# Fitting a minibinder to an eCIS core domain-containing protein

The starting design is a 63-residue helical minibinder that lays its first two helices against an eCIS core domain-containing protein from Hahellaceae.

Target sequence: MVYSLDARRHCTPVQASFLGGPMTVRLLRPGRPLPEEVKTTLAPYIAEIDLQRARTHIGIPWYVYGKPCAFTFGHHIYFAPGRYDPESPNGIALIAHELKHVQQFREDGRAGMSANYLYQYAKGRMRRKGHYAAYLDIAYEEAARSLQARVAADLIS

Starting binder: NSEEEEAEKLMKRVFERIPRITSPAAIQKYMVAMDKIFDELHEGKIDEREAAEKIASAIKRIQ

Predicted complex (target, then binder):
């Protein structure tokens, strides 16, 4: 399980009632492919297989703890309401962050990435870091933040 | 120190041998359980070895 948190502000709570309860998950939702313009913009940064496979959703799954801006598992990316913005530099940079997680899941497998992610988090917390500091030190999150910063800088310049 | 190193080594073994995780909901339960256990550690209610043992037990039960 991996997700993105904006260090400068927290996301608003997911609006829940129509989509939030366990009883509303009878069928898996397929999500939407990335817009072609986003795929074109991100082609220099992200392998084509990950751009083509990714599926976006609005709404963070009910089981996700915290209030993340986005959450990725496998090739599915879930955005908090109001955080999917495929037309702004910062919105595209957030999409790139989550696509880095899609790549990491493909490369390490769902089980492998999940186990290594949990271990790195636990290691940071054992060394007396707070939750957010331990989260920031996870190698998967460092790599995703680095890509996000690079994409944002390139698009703004 | 050596107590932290021993606890980290135990945790490394636990996570390296975790059974196949079958759902993102199970992973979320691990994160919630770990967060609570680490709060107890940081409040001084348990030590590093106890925290590692509690984490190992929680992962085994949630599977």
């Amino acid at each position: 399980m991996v997700y993105s948190l904006d260090a400068r502000r927290h996301c608003t709570p997911v609006q829940a009632s129509f989509l939030g309860g366990p009883m509303t998950v009878r069928l898996l939702r397929p999500g939407r492919p990335l817009p072609e313009e986003v795929k074109t913009t991100l082609a220099p940064y992200i392998a084509e297989i990950d751009l083509q496979r990714a599926r976006t959703h609005i709404g963070i799954p009910w089981y996700v703890y915290g209030k993340p801006c986005a959450f990725t598992f496998g090739h599915h990316i879930y955005f908090a309401p109001g955080r999917y913005d495929p037309e702004s530099p910062n919105g595209i940079a957030l999409i790139a962050h989550e696509l880095k997680h899609v790549q990491q899941f493909r490369e390490d497998g769902r089980a492998g990435m999940s186990a290594n992610y949990l271990y790195q988090y636990a290691k940071g917390r054992m060394r007396r870091k707070g939750h957010y500091a331990a989260y920031l030190d996870i190698a998967y999150e460092e790599a995703a933040r680095s890509l996000q910063a690079r994409v944002a800088a390139d698009l703004i310049s | 120190n050596s107590e932290e190193e021993e606890a980290e080594k135990l945790m490394k073994r636990v996570f390296e041998r975790i059974p196949r995780i079958t759902s993102p909901a199970a992973i979320q339960k691990y994160m919630v359980a770990m967060d609570k256990i680490f709060d107890e550690l940081h409040e001084g209610k348990i030590d590093e070895r106890e925290a590692a043992e509690k984490i190992a037990s929680a992962i085994k039960r949630i599977q």

The binder's helix 2 begins at an aromatic patch formed by target loop residues Y63 and Y65 and strand residue F73. It then follows a helical stretch of the target past L118, Y121 and R125. Binder helix 1 meets the same stretch at Y119, A122 and M126, and acidic binder residues pair with target R125, R127 and R128.

All structures and binding effects here are computed and would need confirming in the lab.

## 1. I27F and Q28I

With I27F and Q28I on the binder, predicted affinity rises sharply relative to the starting design. F27 keeps target F73, S114 and L118 and adds Y117. I28 gives up the glutamine's hydrogen bond to the target Y65 backbone but reaches F71. Both swaps plausibly bury more nonpolar surface among the target's rings. This mutant becomes the parent sequence, the base for further swaps.

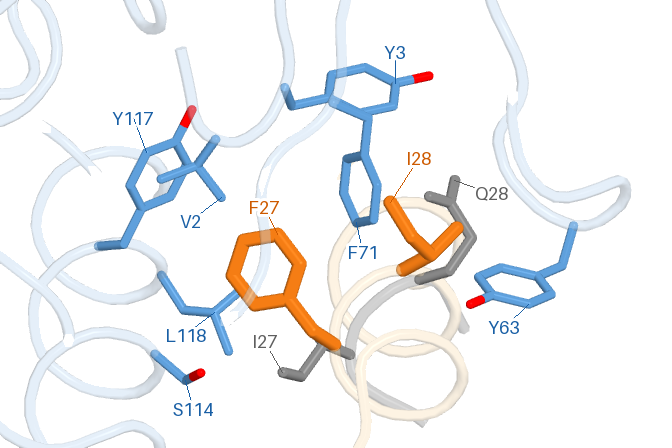
Close-up of I27F and Q28I near target Y63, F71, Y117 and L118, with old side chains gray, new ones orange and target residues blue. Dashes in these pictures mark polar contacts in a single prediction; a bond that most other predictions lack is treated as absent in the text.

## 2. P24L and M34Y

The P24L, M34Y variant loses a great deal of predicted affinity. In the parent, P24 nestles against target Y63, F71 and F73, while M34 lies on L118 and Y121. The mutant cannot be placed reliably on the target, so there are no new contacts to read. Crowding by either larger side chain is possible, and both swaps are dropped.

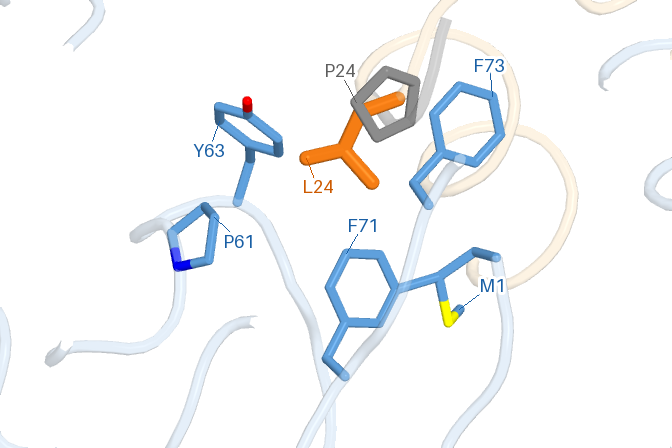
Close-up of P24L with target Y63, F71 and F73.

## 3. T22P and I28Q

Honestly, the T22P, I28Q mutant looks like a step backward in the predictions. P22 finds target S114, but its loop neighbor I21 loses that residue and a backbone hydrogen bond to target A111. Q28 keeps target Y63 and V64 and loses F71. A stiffer loop or a more polar side chain at 28 could be responsible. The parent stays.

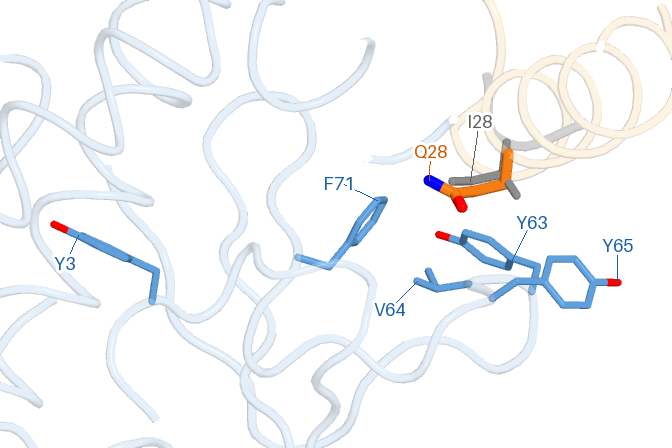
Close-up of I28Q with target Y63, V64, Y65 and F71.

## 4. I21M and I28Y

Swapping in I21M and I28Y leaves predicted affinity far below the parent's. M21 reaches target L118 but lacks the backbone bond to A111. Y28 trades target F71 for Y65, while binder F27 loses target F73. A tyrosine at 28 may be too bulky to let helix 2 settle. Neither swap is kept.

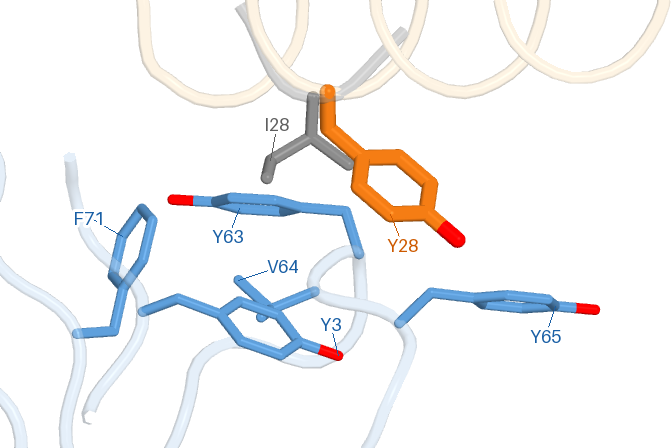
Close-up of I28Y with target Y63, V64, Y65 and F71.

## 5. M11I and M34W

The M11I, M34W variant roughly keeps its predicted affinity. I11 adds target Y119 to the methionine's contacts with A122 and M126, while W34 holds L118 and lets go of Y121. Position 34 seems able to take a large ring, which shifts suspicion in mutant 2 toward P24L. With no clear gain, the parent stands.

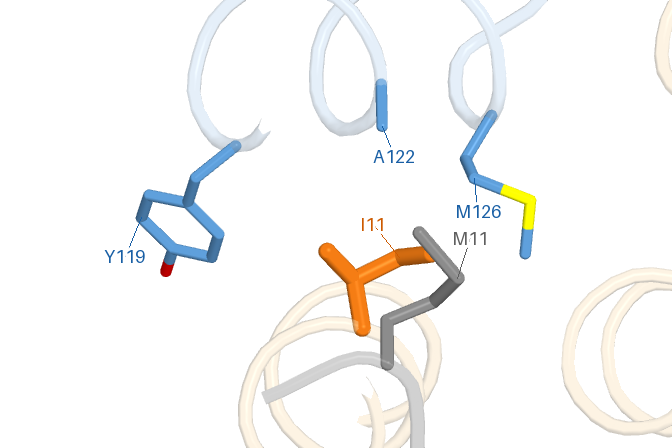
Close-up of M11I with target Y119, A122 and M126.

## 6. R20Q and F27L

The R20Q, F27L mutant looks like a setback for modelled binding. Q20 touches target A111 just as the arginine does. L27 keeps target F73, S114 and L118 and picks up M1, but misses Y117. That suggests the phenylalanine ring's reach matters, though R20Q may contribute. The parent is unchanged.

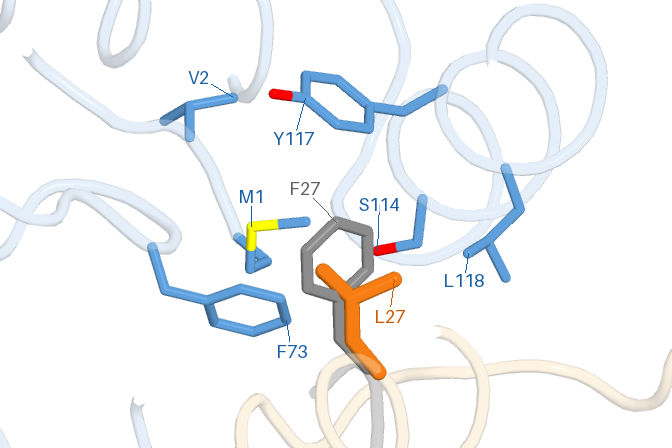
Close-up of F27L with target M1, F73, Y117 and L118.

## 7. S23L and F27I

With S23L and F27I, predicted affinity falls steeply. Position 23 only grazes target F73, whether serine or leucine. I27 loses target Y117, neighboring I28 loses target F71, and the binder's loop loosens from target A111. An aliphatic side chain again seems a poor substitute for the ring at 27, and the mutant is set aside.

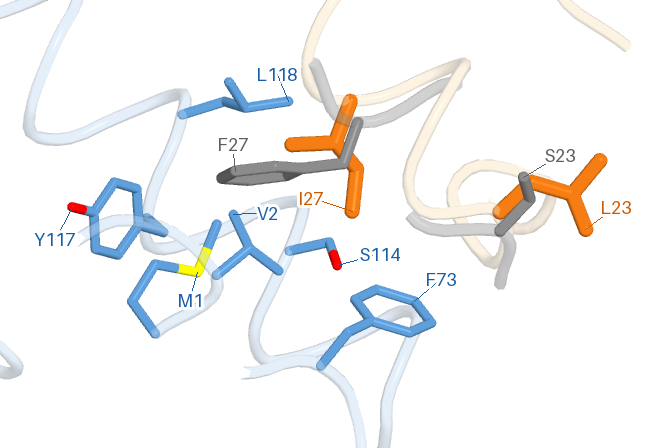
Close-up of S23L and F27I with target F73, S114, Y117 and L118.

## 8. E8N and P24Y

The E8N, P24Y variant is predicted to lose much of its affinity. N8 gives up the salt bridge to target R127 and makes little contact in return. Y24 leaves target F73 for V2 and V64, and binder A25 comes off target Y63. The large ring probably displaces the start of helix 2. Both swaps are discarded.

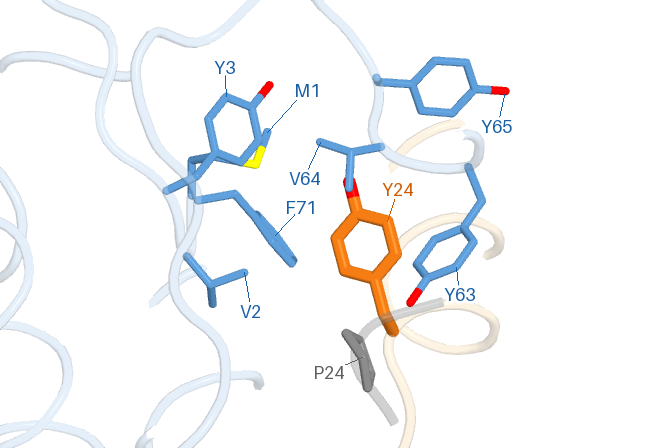
Close-up of P24Y with target V2, Y63, V64 and F71.

## 9. I21A and I28Q

The I21A, I28Q mutant looks like a step down in computed affinity. A21 has no lasting hold on the target, whereas I21 engages target A111 and S114. Q28 keeps target F71 this time and hydrogen-bonds to the Y65 backbone, so a missing F71 contact cannot explain both glutamine mutants. The nonpolar character of isoleucine may matter more. The parent carries on.

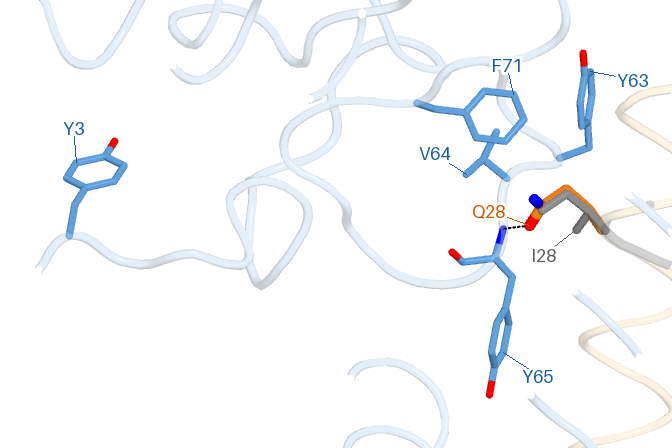
Close-up of I28Q with target Y63, V64, Y65 and F71.

## 10. E8L and P24A

With E8L and P24A on the binder, predicted affinity increases. L8 exchanges the salt bridge to target R127 for contact with K123 and M126, and binder E4 takes over the pairing with R127. A24 meets target Y63, F71 and F73, as proline does. Extra nonpolar contact on helix 1 or an easier fit at 24 could explain the gain. This is the new parent sequence.

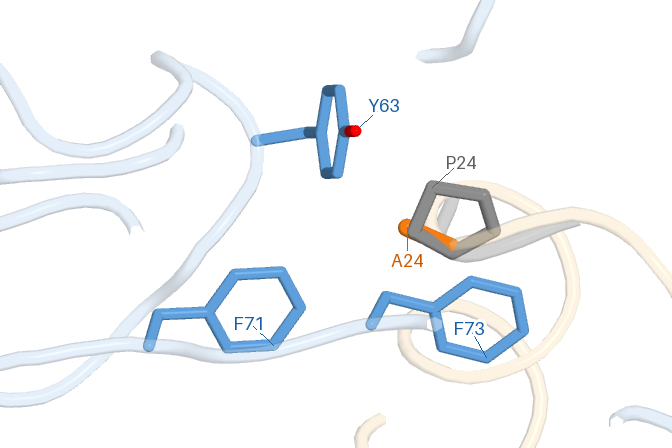
Close-up of P24A with target Y63, F71 and F73.

## 11. L41Y and E48D

The L41Y, E48D variant holds about the same predicted affinity. Y41 preserves the leucine's contacts with target M126 and R128. The shorter D48 still touches target M126 but loses the salt bridge to R128, suggesting that this charge pair is dispensable or offset elsewhere. Neither swap is carried forward.

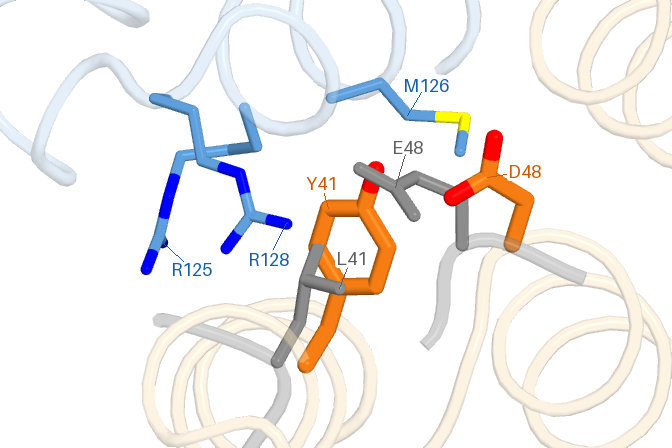
Close-up of L41Y and E48D with target R125, M126 and R128.

## 12. T22I and D35S

Honestly, the T22I, D35S mutant looks like an improvement in modelled binding. Where threonine only brushes the target, I22 rests against target R110 and A111 and makes a backbone hydrogen bond with R110. S35 gives up hydrogen bonds to target Y65 and Y121, and its link to R125 changes from a salt bridge to a backbone hydrogen bond. A better anchored loop may help, as may having less charge to strip of water. Both swaps join the parent sequence.

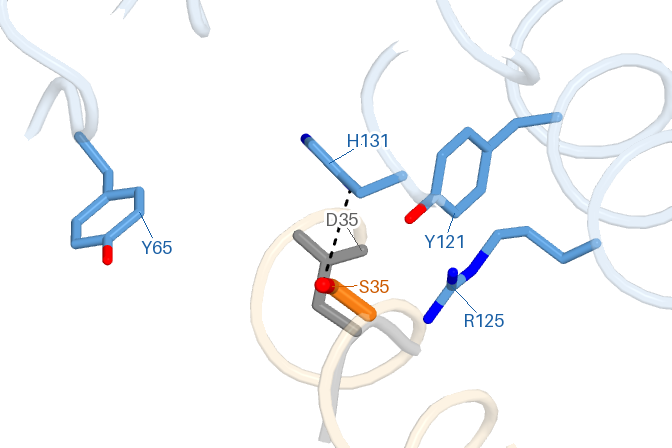
Close-up of D35S with target Y65, Y121 and R125.

## 13. F15H and A24Y

Introducing F15H and A24Y cuts predicted affinity drastically. No dependable bound structure emerges, so only the parent offers clues. There, F15 covers target A115, L118 and Y119, a largely nonpolar surface that may suit histidine poorly. A24 sits against the target's aromatic patch, where tyrosine also features in mutant 8. The parent is retained.

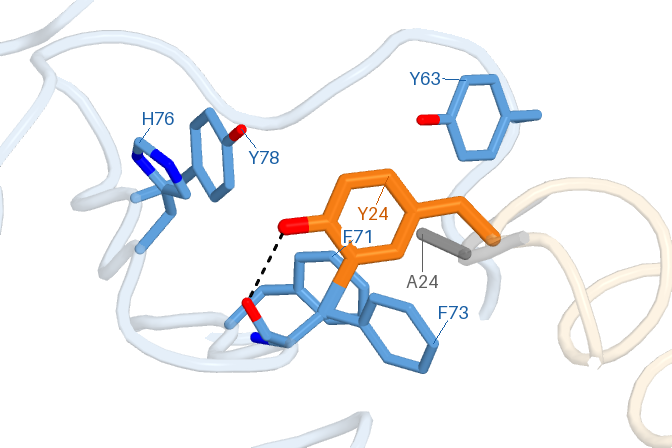
Close-up of A24Y with target Y63, F71 and F73.

## 14. I18F and A24T

The I18F, A24T variant loses predicted affinity. F18 moves from target A111 to S114, A115 and L118, while binder L8 slips off target Y119 and A122. T24 touches the same target rings as alanine. The contacts don't settle the cause, though a shifted helix 1 or a cramped threonine would fit. Neither swap is adopted.

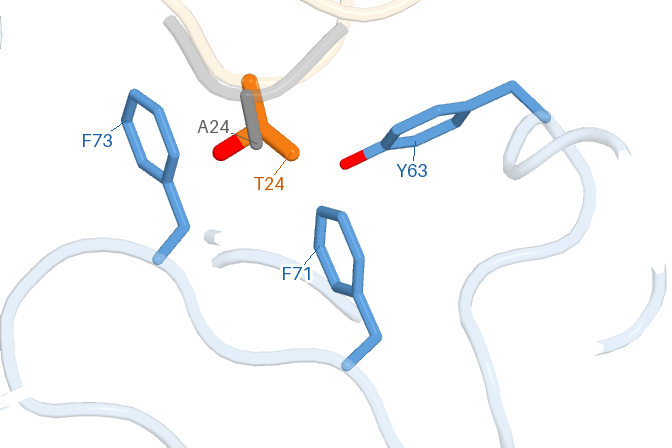
Close-up of A24T with target Y63, F71 and F73.

## 15. L8E and S35D

The L8E, S35D mutant looks like a step backward for predicted binding. Both positions revert to their starting residues and form salt bridges, E8 with target R127 and D35 with target R125. Gone are the leucine's contacts with target Y119, A122, K123 and M126. At least one of the uncharged residues seems more useful than the charge pair it replaces, so L8 and S35 stay.

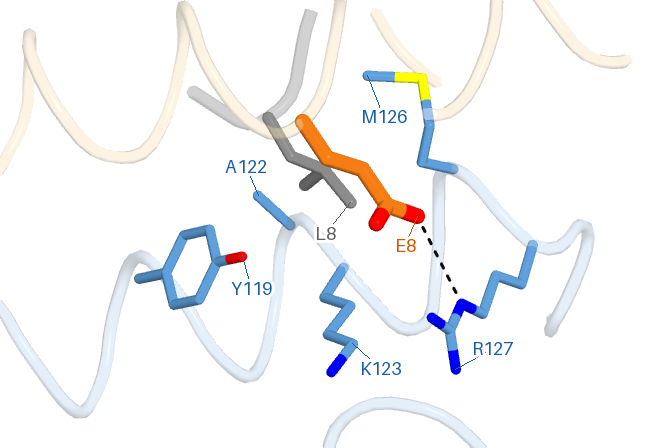
Close-up of L8E with target Y119, A122, K123, M126 and R127.

## 16. K12I and F15Y

With K12I and F15Y, predicted affinity drops far below the parent's. I12 scarcely reaches target Y119, which the longer lysine lies against. Y15 loses target L118, and binder L8 comes away from target A122, K123 and M126. The added hydroxyl may unseat helix 1, though K12I could share the blame. Both swaps are left behind.

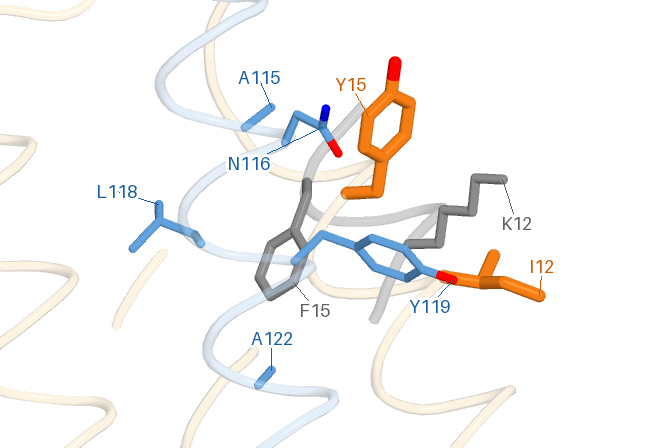
Close-up of K12I and F15Y with target A115, L118, Y119 and A122.

## What this target wants

The best design is mutant 12, which carries E8L, T22I, P24A, I27F, Q28I and D35S. It is modelled with a confident interface and predicted to bind far better than the start.

Final binder: NSEEEEALKLMKRVFERIPRIISAAAFIKYMVAMSKIFDELHEGKIDEREAAEKIASAIKRIQ

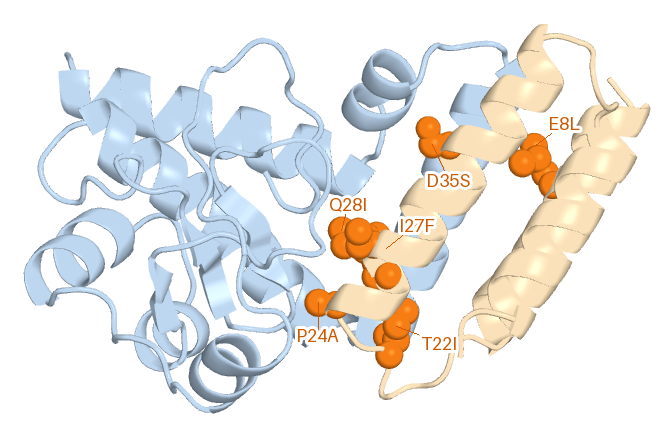
The whole final complex, with the target pale blue, the binder pale orange and side chains that differ from the start as orange spheres.

Every mutant pairs two swaps, so preferences at single positions are inferences. At the target's aromatic patch, the predictions favor a small residue at binder position 24, phenylalanine at 27 to span target F73 and Y117, and isoleucine at 28 against target Y63, V64 and F71.

Along the target's helical stretch, they favor nonpolar side chains: binder I22 at target R110 and A111, binder F15 over target L118 and Y119, and binder L8 by target A122 and M126. Binder M31, M34 and F38 line the same face. Near target R125, a small, neutral serine suits binder position 35, while binder D39 keeps its salt bridge. Binder positions 11, 34, 41 and 48 appear more forgiving.

The predictions argue against leucine, threonine or tyrosine at binder position 24, an aliphatic residue at 27, glutamine or tyrosine at 28, and a polar ring at 15. They also discourage trading a snug nonpolar contact for a salt bridge just because a target arginine is nearby.